Designing a minibinder against a bacterial glutamyl-tRNA amidotransferase

A tyrosine stands out on the helical face of this target, a bacterial glutamyl-tRNA amidotransferase, as an aromatic ring among many arginines and glutamates. The starting design, an 85-residue minibinder, lays two helices and their connecting loop across that face.

Target sequence: MSLRERIEHDFHEARKTRQPEELSALRMLKSSLQNAAIEKRGALTDNEALKVVRTEIKRRKESARTYRSAGRAELAEHEEFEQSVYERYLPVAMEVDVLRALVRRVIEDTQAQGAGDTGRVMGSVMQEVAGRVEGNAVKEIVQRELAQRPAAKN

Starting binder sequence: DDDDDEEERLREAFGVLEEARKFVDQYAFDDDDERLDSIQELARKLKDLVVKKLQNGDDDDDLDEKIAEHMKQLKRLIRDFEDDQ

All structures and binding effects here are model predictions, not experimental findings.

The binder's first helix reaches target Tyr67, Arg72, Leu75 and His78. Its loop lies near target Arg15, Pro20 and Arg27, and its second helix runs from target Arg27 to Thr66 and Ala70. Substitutions always refer to the binder. Each variant is built on and compared with the current lead, initially the starting design.

After Glu18Leu, in the first helix, does the binder attach to the target better than before?

Prediction: Yes, it attaches better, and this variant becomes the current lead. The glutamate only grazes target Glu74 and Leu75, whereas leucine packs against both. The gain probably comes from covering nonpolar surface and removing a negative charge beside Glu74. Binder Arg21 also gains a salt bridge to target Glu82, and binder Lys47 a hydrogen bond to target Ser63.

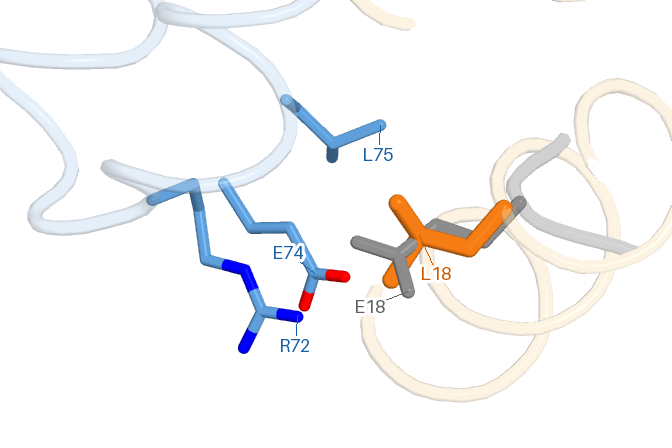
Glu18Leu beside target Arg72, Glu74 and Leu75, with the old side chain gray, the new one orange and target residues blue. Here and below, any dashes link polar atoms that lie close in one sampled model; the text goes by what most predictions agree on, which may be fewer bonds.

Does Val24Ala, in the first helix, improve binding?

Prediction: No, it is roughly neutral, so the lead is unchanged. Valine makes only slight contact with target Ser24, and alanine shows a backbone hydrogen bond to it. The valine side chain apparently contributes little.

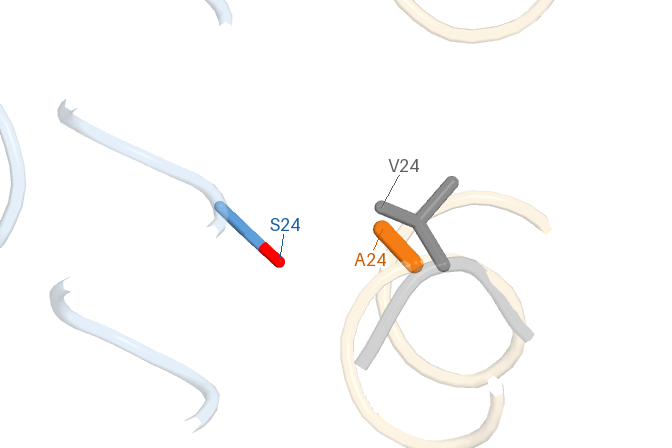
Val24Ala beside target Ser24.

Do Gln40Tyr and Gln55Tyr, both in the second helix, render the binder less effective?

Prediction: Yes, far less effective, and neither is kept. Tyr40 packs against target Ser24, Arg27 and Met28 but gives up the glutamine's hydrogen bond to the Ser24 backbone. Tyr55 merely brushes target Thr66, where glutamine hydrogen-bonds to both Thr66 and Glu62. Binder Lys47 also loses its bond to target Ser63. The rings may be too bulky for these spots, but their effects cannot be separated.

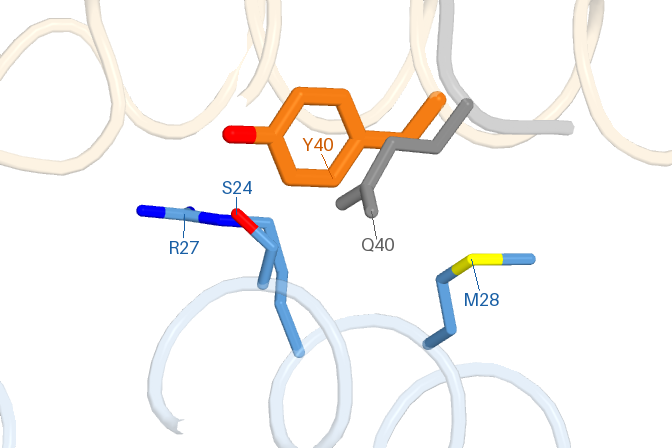
Gln40Tyr with target Ser24, Arg27 and Met28.

With Phe29Ile in the loop and Leu54Val in the second helix, does the binder attach better?

Prediction: No, about as before, and the lead stays. Phe29 spreads across target Arg15, Arg18, Gln19, Pro20 and Leu23, while isoleucine packs only on Arg18 and Pro20 and adds a backbone hydrogen bond to Arg15. Val54 keeps target Thr66 but no longer reaches Tyr67 or Ala70. Smaller nonpolar residues seem tolerable here, perhaps helped by new salt bridges, such as binder Asp30 to target Arg18, although binder Asp33 loses its own.

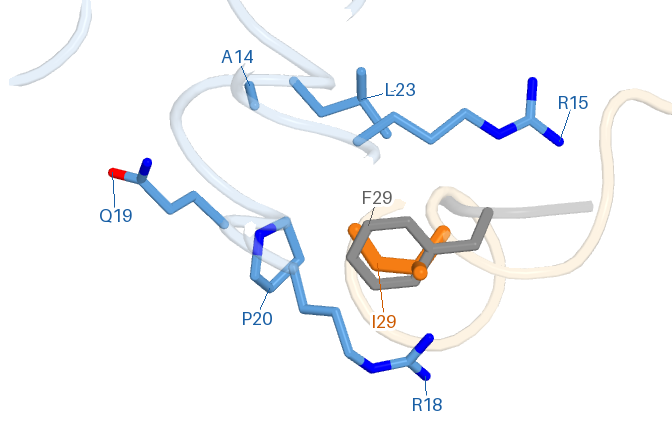
Phe29Ile with target Arg15, Arg18, Pro20, Leu23 and their neighbors.

Does Leu54Arg, in the second helix, improve binding?

Prediction: No, it makes binding worse and is dropped. Arginine still lies against target Thr66 and Ala70 but loses Tyr67. Nearby, binder Val51 also leaves that ring, and binder Gln55 loses its hydrogen bond to target Thr66. Since valine also misses Tyr67 and is tolerated in its pair, the likelier problem is a long, charged side chain on a largely nonpolar patch.

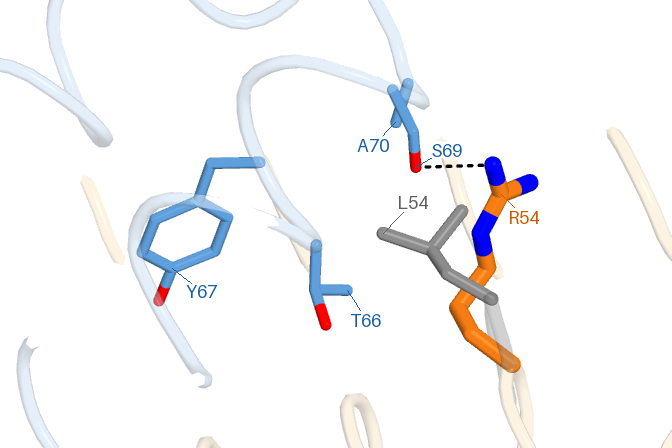
Leu54Arg with target Thr66, Tyr67, Ser69 and Ala70.

Does Gln55Lys, in the second helix, render the binder less effective?

Prediction: No, it is about equally effective, and the lead keeps glutamine. Lysine rests on target Thr66 without the hydrogen bonds to Glu62 and Thr66. Those bonds therefore look dispensable, at least when another flexible, polar side chain maintains the packing.

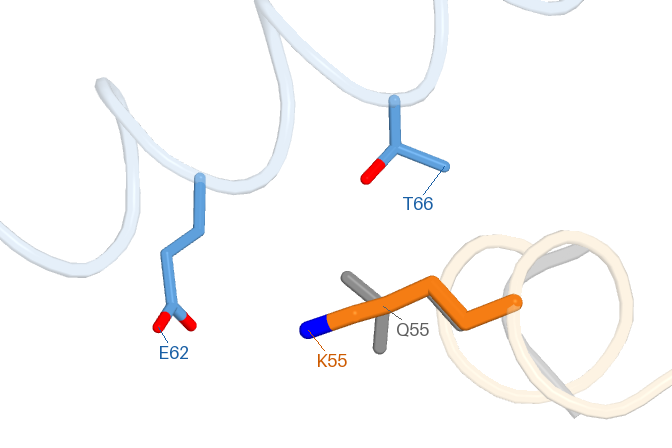
Gln55Lys with target Glu62 and Thr66.

After Phe29Trp in the loop and Leu54Gln in the second helix, does the binder attach better?

Prediction: No, it attaches less well, and both are discarded. Despite its size, tryptophan retains only target Arg18 and Pro20 from the phenylalanine's patch. Gln54 touches only target Thr66, and binder Val51 and Gln55 lose the same contacts as with Leu54Arg. That resemblance suggests position 54 dislikes polar residues, although the tryptophan may share the blame.

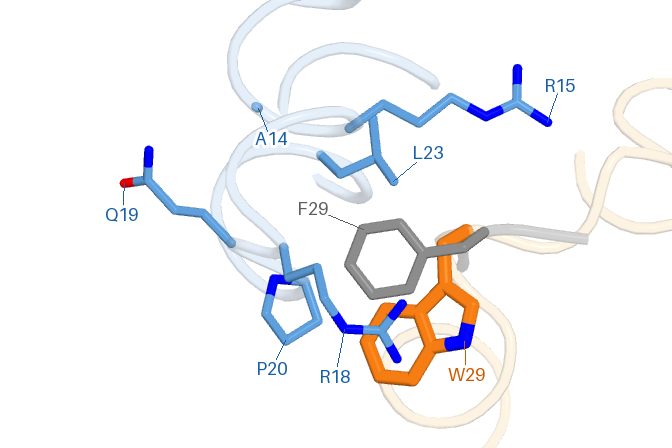
Phe29Trp with target Arg15, Arg18, Pro20, Leu23 and their neighbors.

Do Ala28Arg in the loop and Asp37Ser in the second helix improve binding?

Prediction: No, they make binding worse, so the lead stands. Arg28 still touches target Pro20 but lacks the alanine's backbone hydrogen bond to target Arg27, and neighboring binder Phe29 slips off target Gln19 and Pro20. Ser37 makes no lasting contact, whereas aspartate forms a salt bridge with target Arg27. Both substitutions make the binder more positive near an arginine-rich surface, which may be unfavorable.

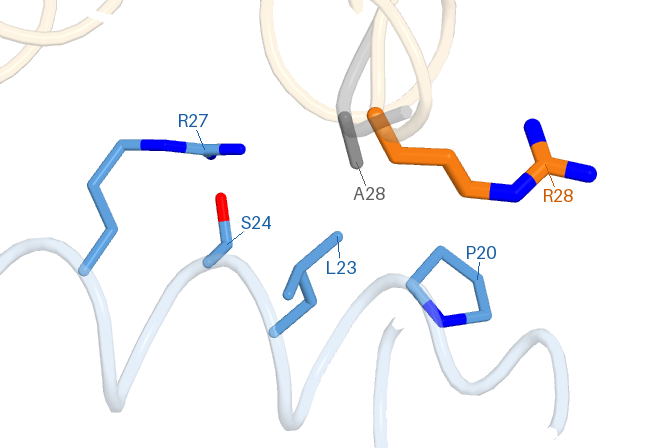
Ala28Arg with target Pro20, Leu23, Ser24 and Arg27.

Does Val24Ile, in the first helix, render the binder less effective?

Prediction: No, it is about as effective, and it is not adopted. Like valine, isoleucine only skims target Ser24, so its extra carbon seems to find nothing useful to cover.

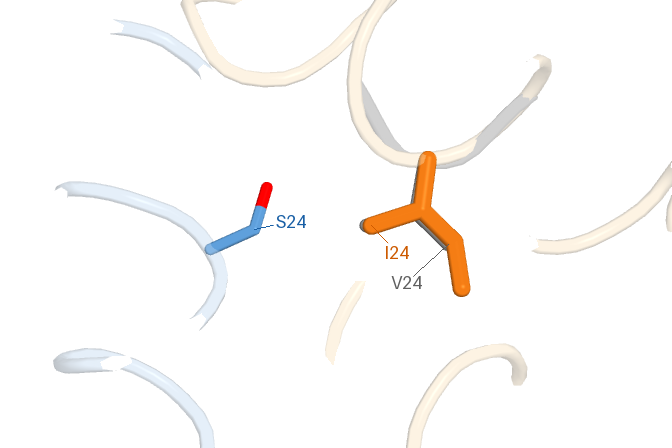
Val24Ile beside target Ser24.

After Lys47His, in the second helix, does the binder attach better?

Prediction: No, about as before, and lysine stays. Histidine preserves the hydrogen bond to target Ser63 and the packing on Tyr67 and Glu79. It trades the salt bridge with Glu79 for a hydrogen bond to Tyr67, which suggests that this position can work without a full positive charge.

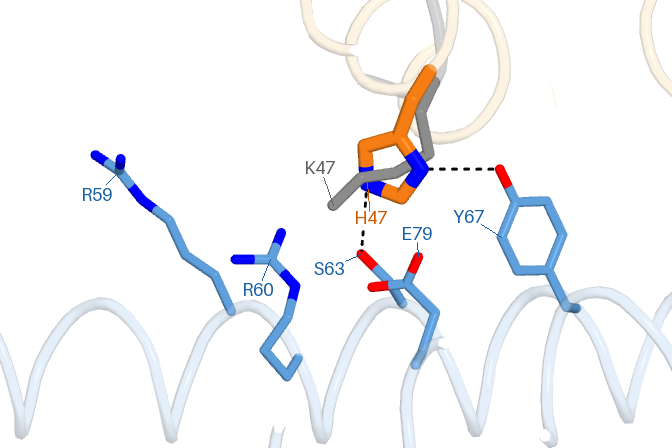
Lys47His with target Arg59, Arg60, Ser63, Tyr67 and Glu79.

Does Asp37Tyr, in the second helix, improve binding?

Prediction: No, it is roughly neutral, leaving the lead as it is. The salt bridge to target Arg27 disappears, but tyrosine packs on target Met28 and Ser31 and hydrogen-bonds to Asn35. Binder Gln40 also picks up a hydrogen bond to target Arg27. These contacts may compensate, so the loss seen with Ala28Arg and Asp37Ser cannot simply be assigned to the missing salt bridge.

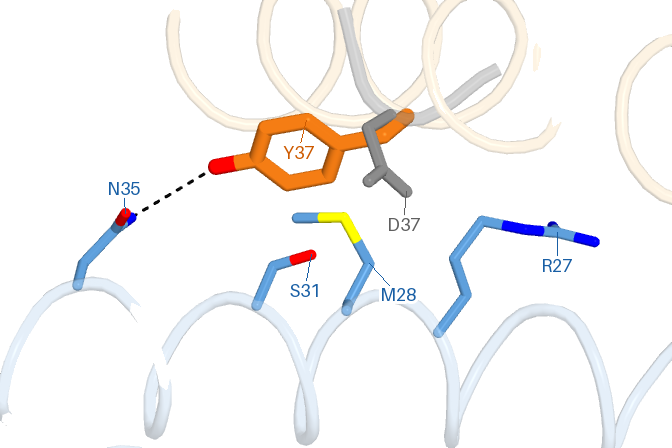
Asp37Tyr with target Arg27, Met28, Ser31 and Asn35.

Does Phe14Trp, in the first helix, render the binder less effective?

Prediction: Yes, far less effective, and phenylalanine is retained. Tryptophan keeps the packing against target Arg72 and Leu75 and even adds Ala70, while binder Lys47 loses its hydrogen bond to target Ser63. These contacts do not account for so large a drop. One possibility is that the larger ring disturbs how the helices settle onto the target.

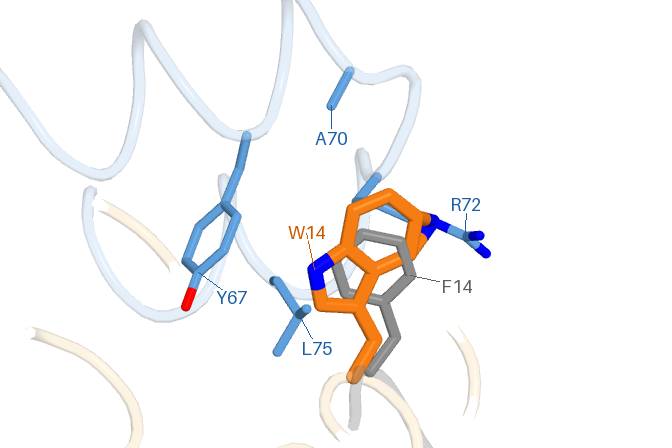
Phe14Trp with target Tyr67, Ala70, Arg72 and Leu75.

With Leu36Gln and Val50Tyr, both in the second helix, does the binder attach better?

Prediction: No, it attaches far less well, and neither is carried forward. Gln36 lies against target Arg27 as leucine does. Val50 hardly reaches target Tyr67, whereas tyrosine packs on Tyr67 and Leu75 and hydrogen-bonds to Arg72. However, binder Lys47 loses target Ser63 and Tyr67, and binder Arg21 loses its salt bridge to target Glu82. The new ring may crowd the interface, though a cost from the more polar Gln36 cannot be excluded.

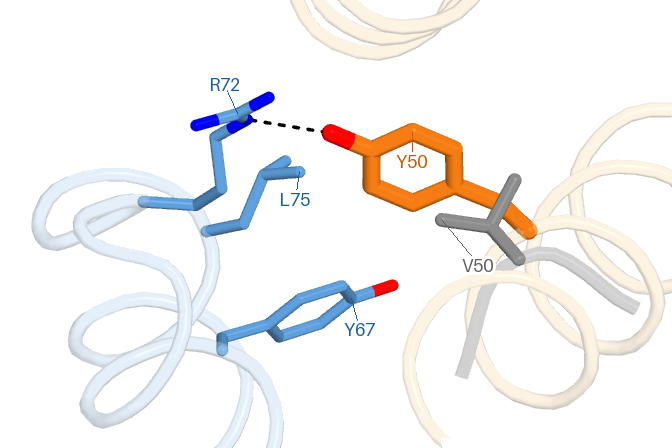
Val50Tyr with target Tyr67, Arg72 and Leu75.

Do Leu18Met in the first helix and Gln55Tyr in the second improve binding?

Prediction: No, they make binding worse and are set aside. Methionine covers target Glu74 and Leu75 as leucine does, but Tyr55 holds no stable contact in place of the glutamine's bonds to target Glu62 and Thr66. Binder Arg21 and Lys47 also lose their links to target Glu82 and Ser63, respectively. Tyr55 is the likelier culprit, having now appeared in two losing pairs, but neither pair isolates it.

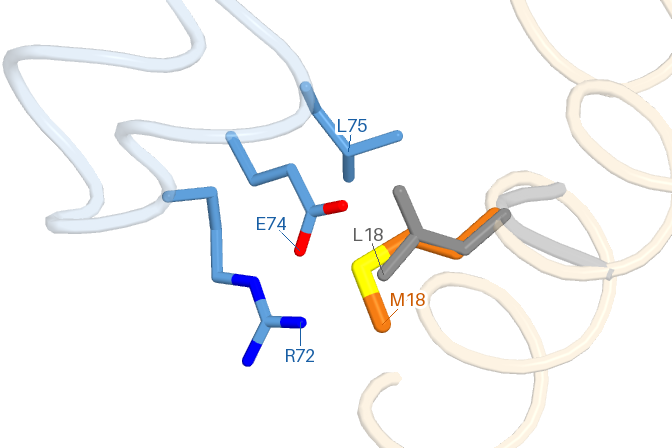
Leu18Met with target Arg72, Glu74 and Leu75.

Do Arg21Ser in the first helix and Gln40Asp in the second render the binder less effective?

Prediction: Yes, far less effective, so the lead is unchanged. The short serine gives up the salt bridge to target Glu82 and most of the contact with His78. Asp40 keeps target Met28 and gains a salt bridge with Arg27 but loses the bond to the Ser24 backbone. Binder Asp25 and Lys47 lose their hydrogen bonds to target Ser24 and Ser63, respectively. Uncovering His78 may be costly, and the new charge pair does not rescue the variant.

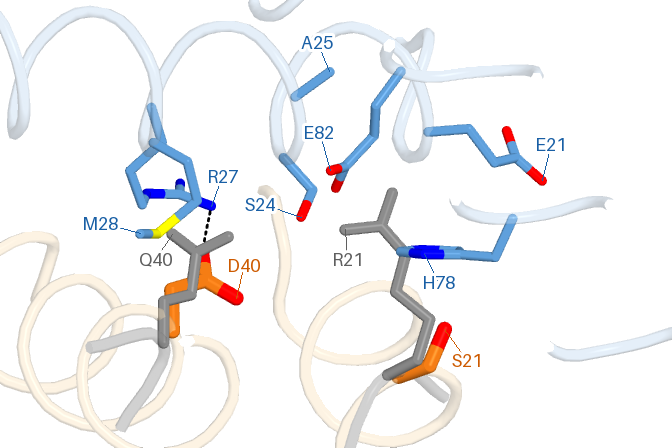
Gln40Asp and Arg21Ser with target residues including Ser24, Arg27, Met28, His78 and Glu82.

After Arg21Tyr in the first helix and Gln40Arg in the second, does the binder attach better?

Prediction: Yes, it attaches better, and both substitutions enter the current lead. Tyr21 packs on target His78 without the salt bridge to Glu82, suggesting that covering the histidine matters more than that charge pair. Arg40 leaves target Ser24 and Met28 to lie against Arg27, despite their like charges. Binder Asp31 takes over from Asp33 in forming salt bridges with target Arg15 and Arg27, which may ease the repulsion. Neither substitution can be credited alone.

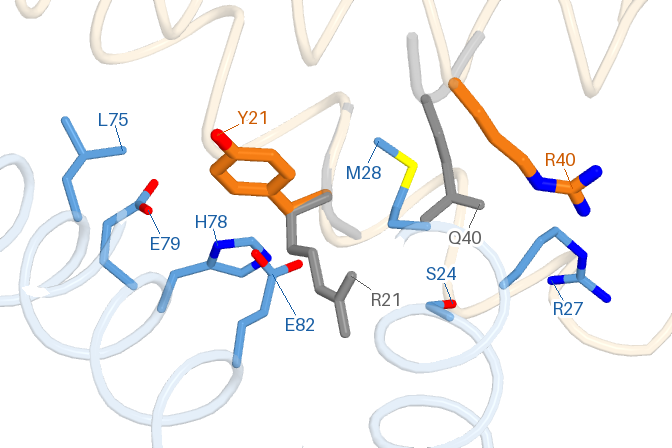
Arg21Tyr and Gln40Arg with target residues including Arg27, Met28, His78 and Glu82.

Does Val24His, in the first helix, improve binding?

Prediction: No, it is roughly neutral, and valine stays. In place of valine's glancing contact with target Ser24, histidine shows a backbone hydrogen bond, as alanine does. The side chain again seems to matter little.

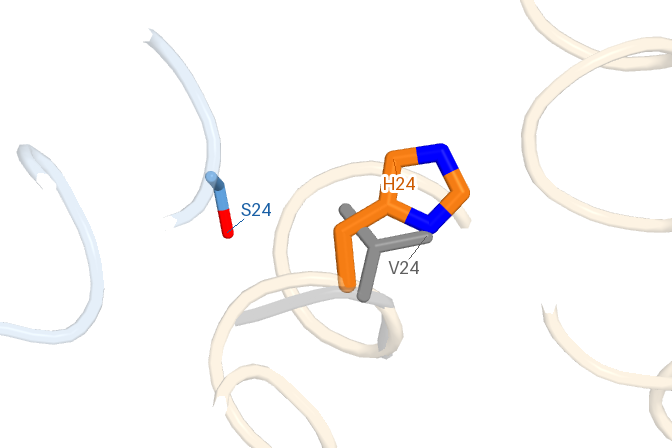
Val24His beside target Ser24.

The best design overall carries Glu18Leu, Arg21Tyr and Gln40Arg. It is predicted to bind far better than the starting design, and its interface is modelled with confidence.

Final binder sequence: DDDDDEEERLREAFGVLLEAYKFVDQYAFDDDDERLDSIRELARKLKDLVVKKLQNGDDDDDLDEKIAEHMKQLKRLIRDFEDDQ

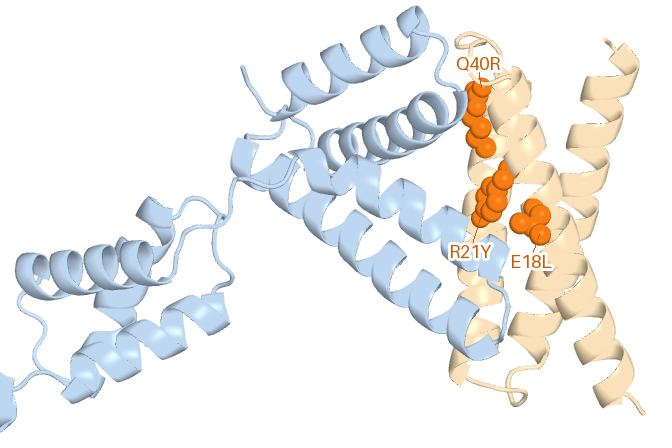
The final complex, with the target pale blue, the binder pale orange and the side chains that differ from the start as orange spheres.

The predictions favor well-fitted nonpolar and aromatic side chains along the target surface from Thr66 to His78. On the binder's first helix, that means phenylalanine at 14 against target Arg72 and Leu75, leucine at 18 against Glu74 and Leu75, and a large residue such as tyrosine at 21 against His78. On the second helix, Val51 and a nonpolar residue at 54 cover the region around target Thr66 and Tyr67. Lysine or histidine at 47 bonds to target Ser63, a link missing from most losing variants, and glutamine or lysine suits 55.

At the other end, the favored design keeps binder Ala28 and Phe29 on target Pro20 and Leu23, with a loop aspartate facing Arg15 and Arg27. Arginine at 40 is favored in company with Tyr21, while positions 24 and 37 show some freedom.

The predictions argue most directly against tryptophan at 14 and arginine at 54. Paired substitutions also cast doubt on tyrosine at 40, 50 or 55, arginine at 28, tryptophan at 29 with glutamine at 54, and serine at 21 with aspartate at 40. On this target, extra bulk or a new salt bridge is no guarantee of better predicted binding.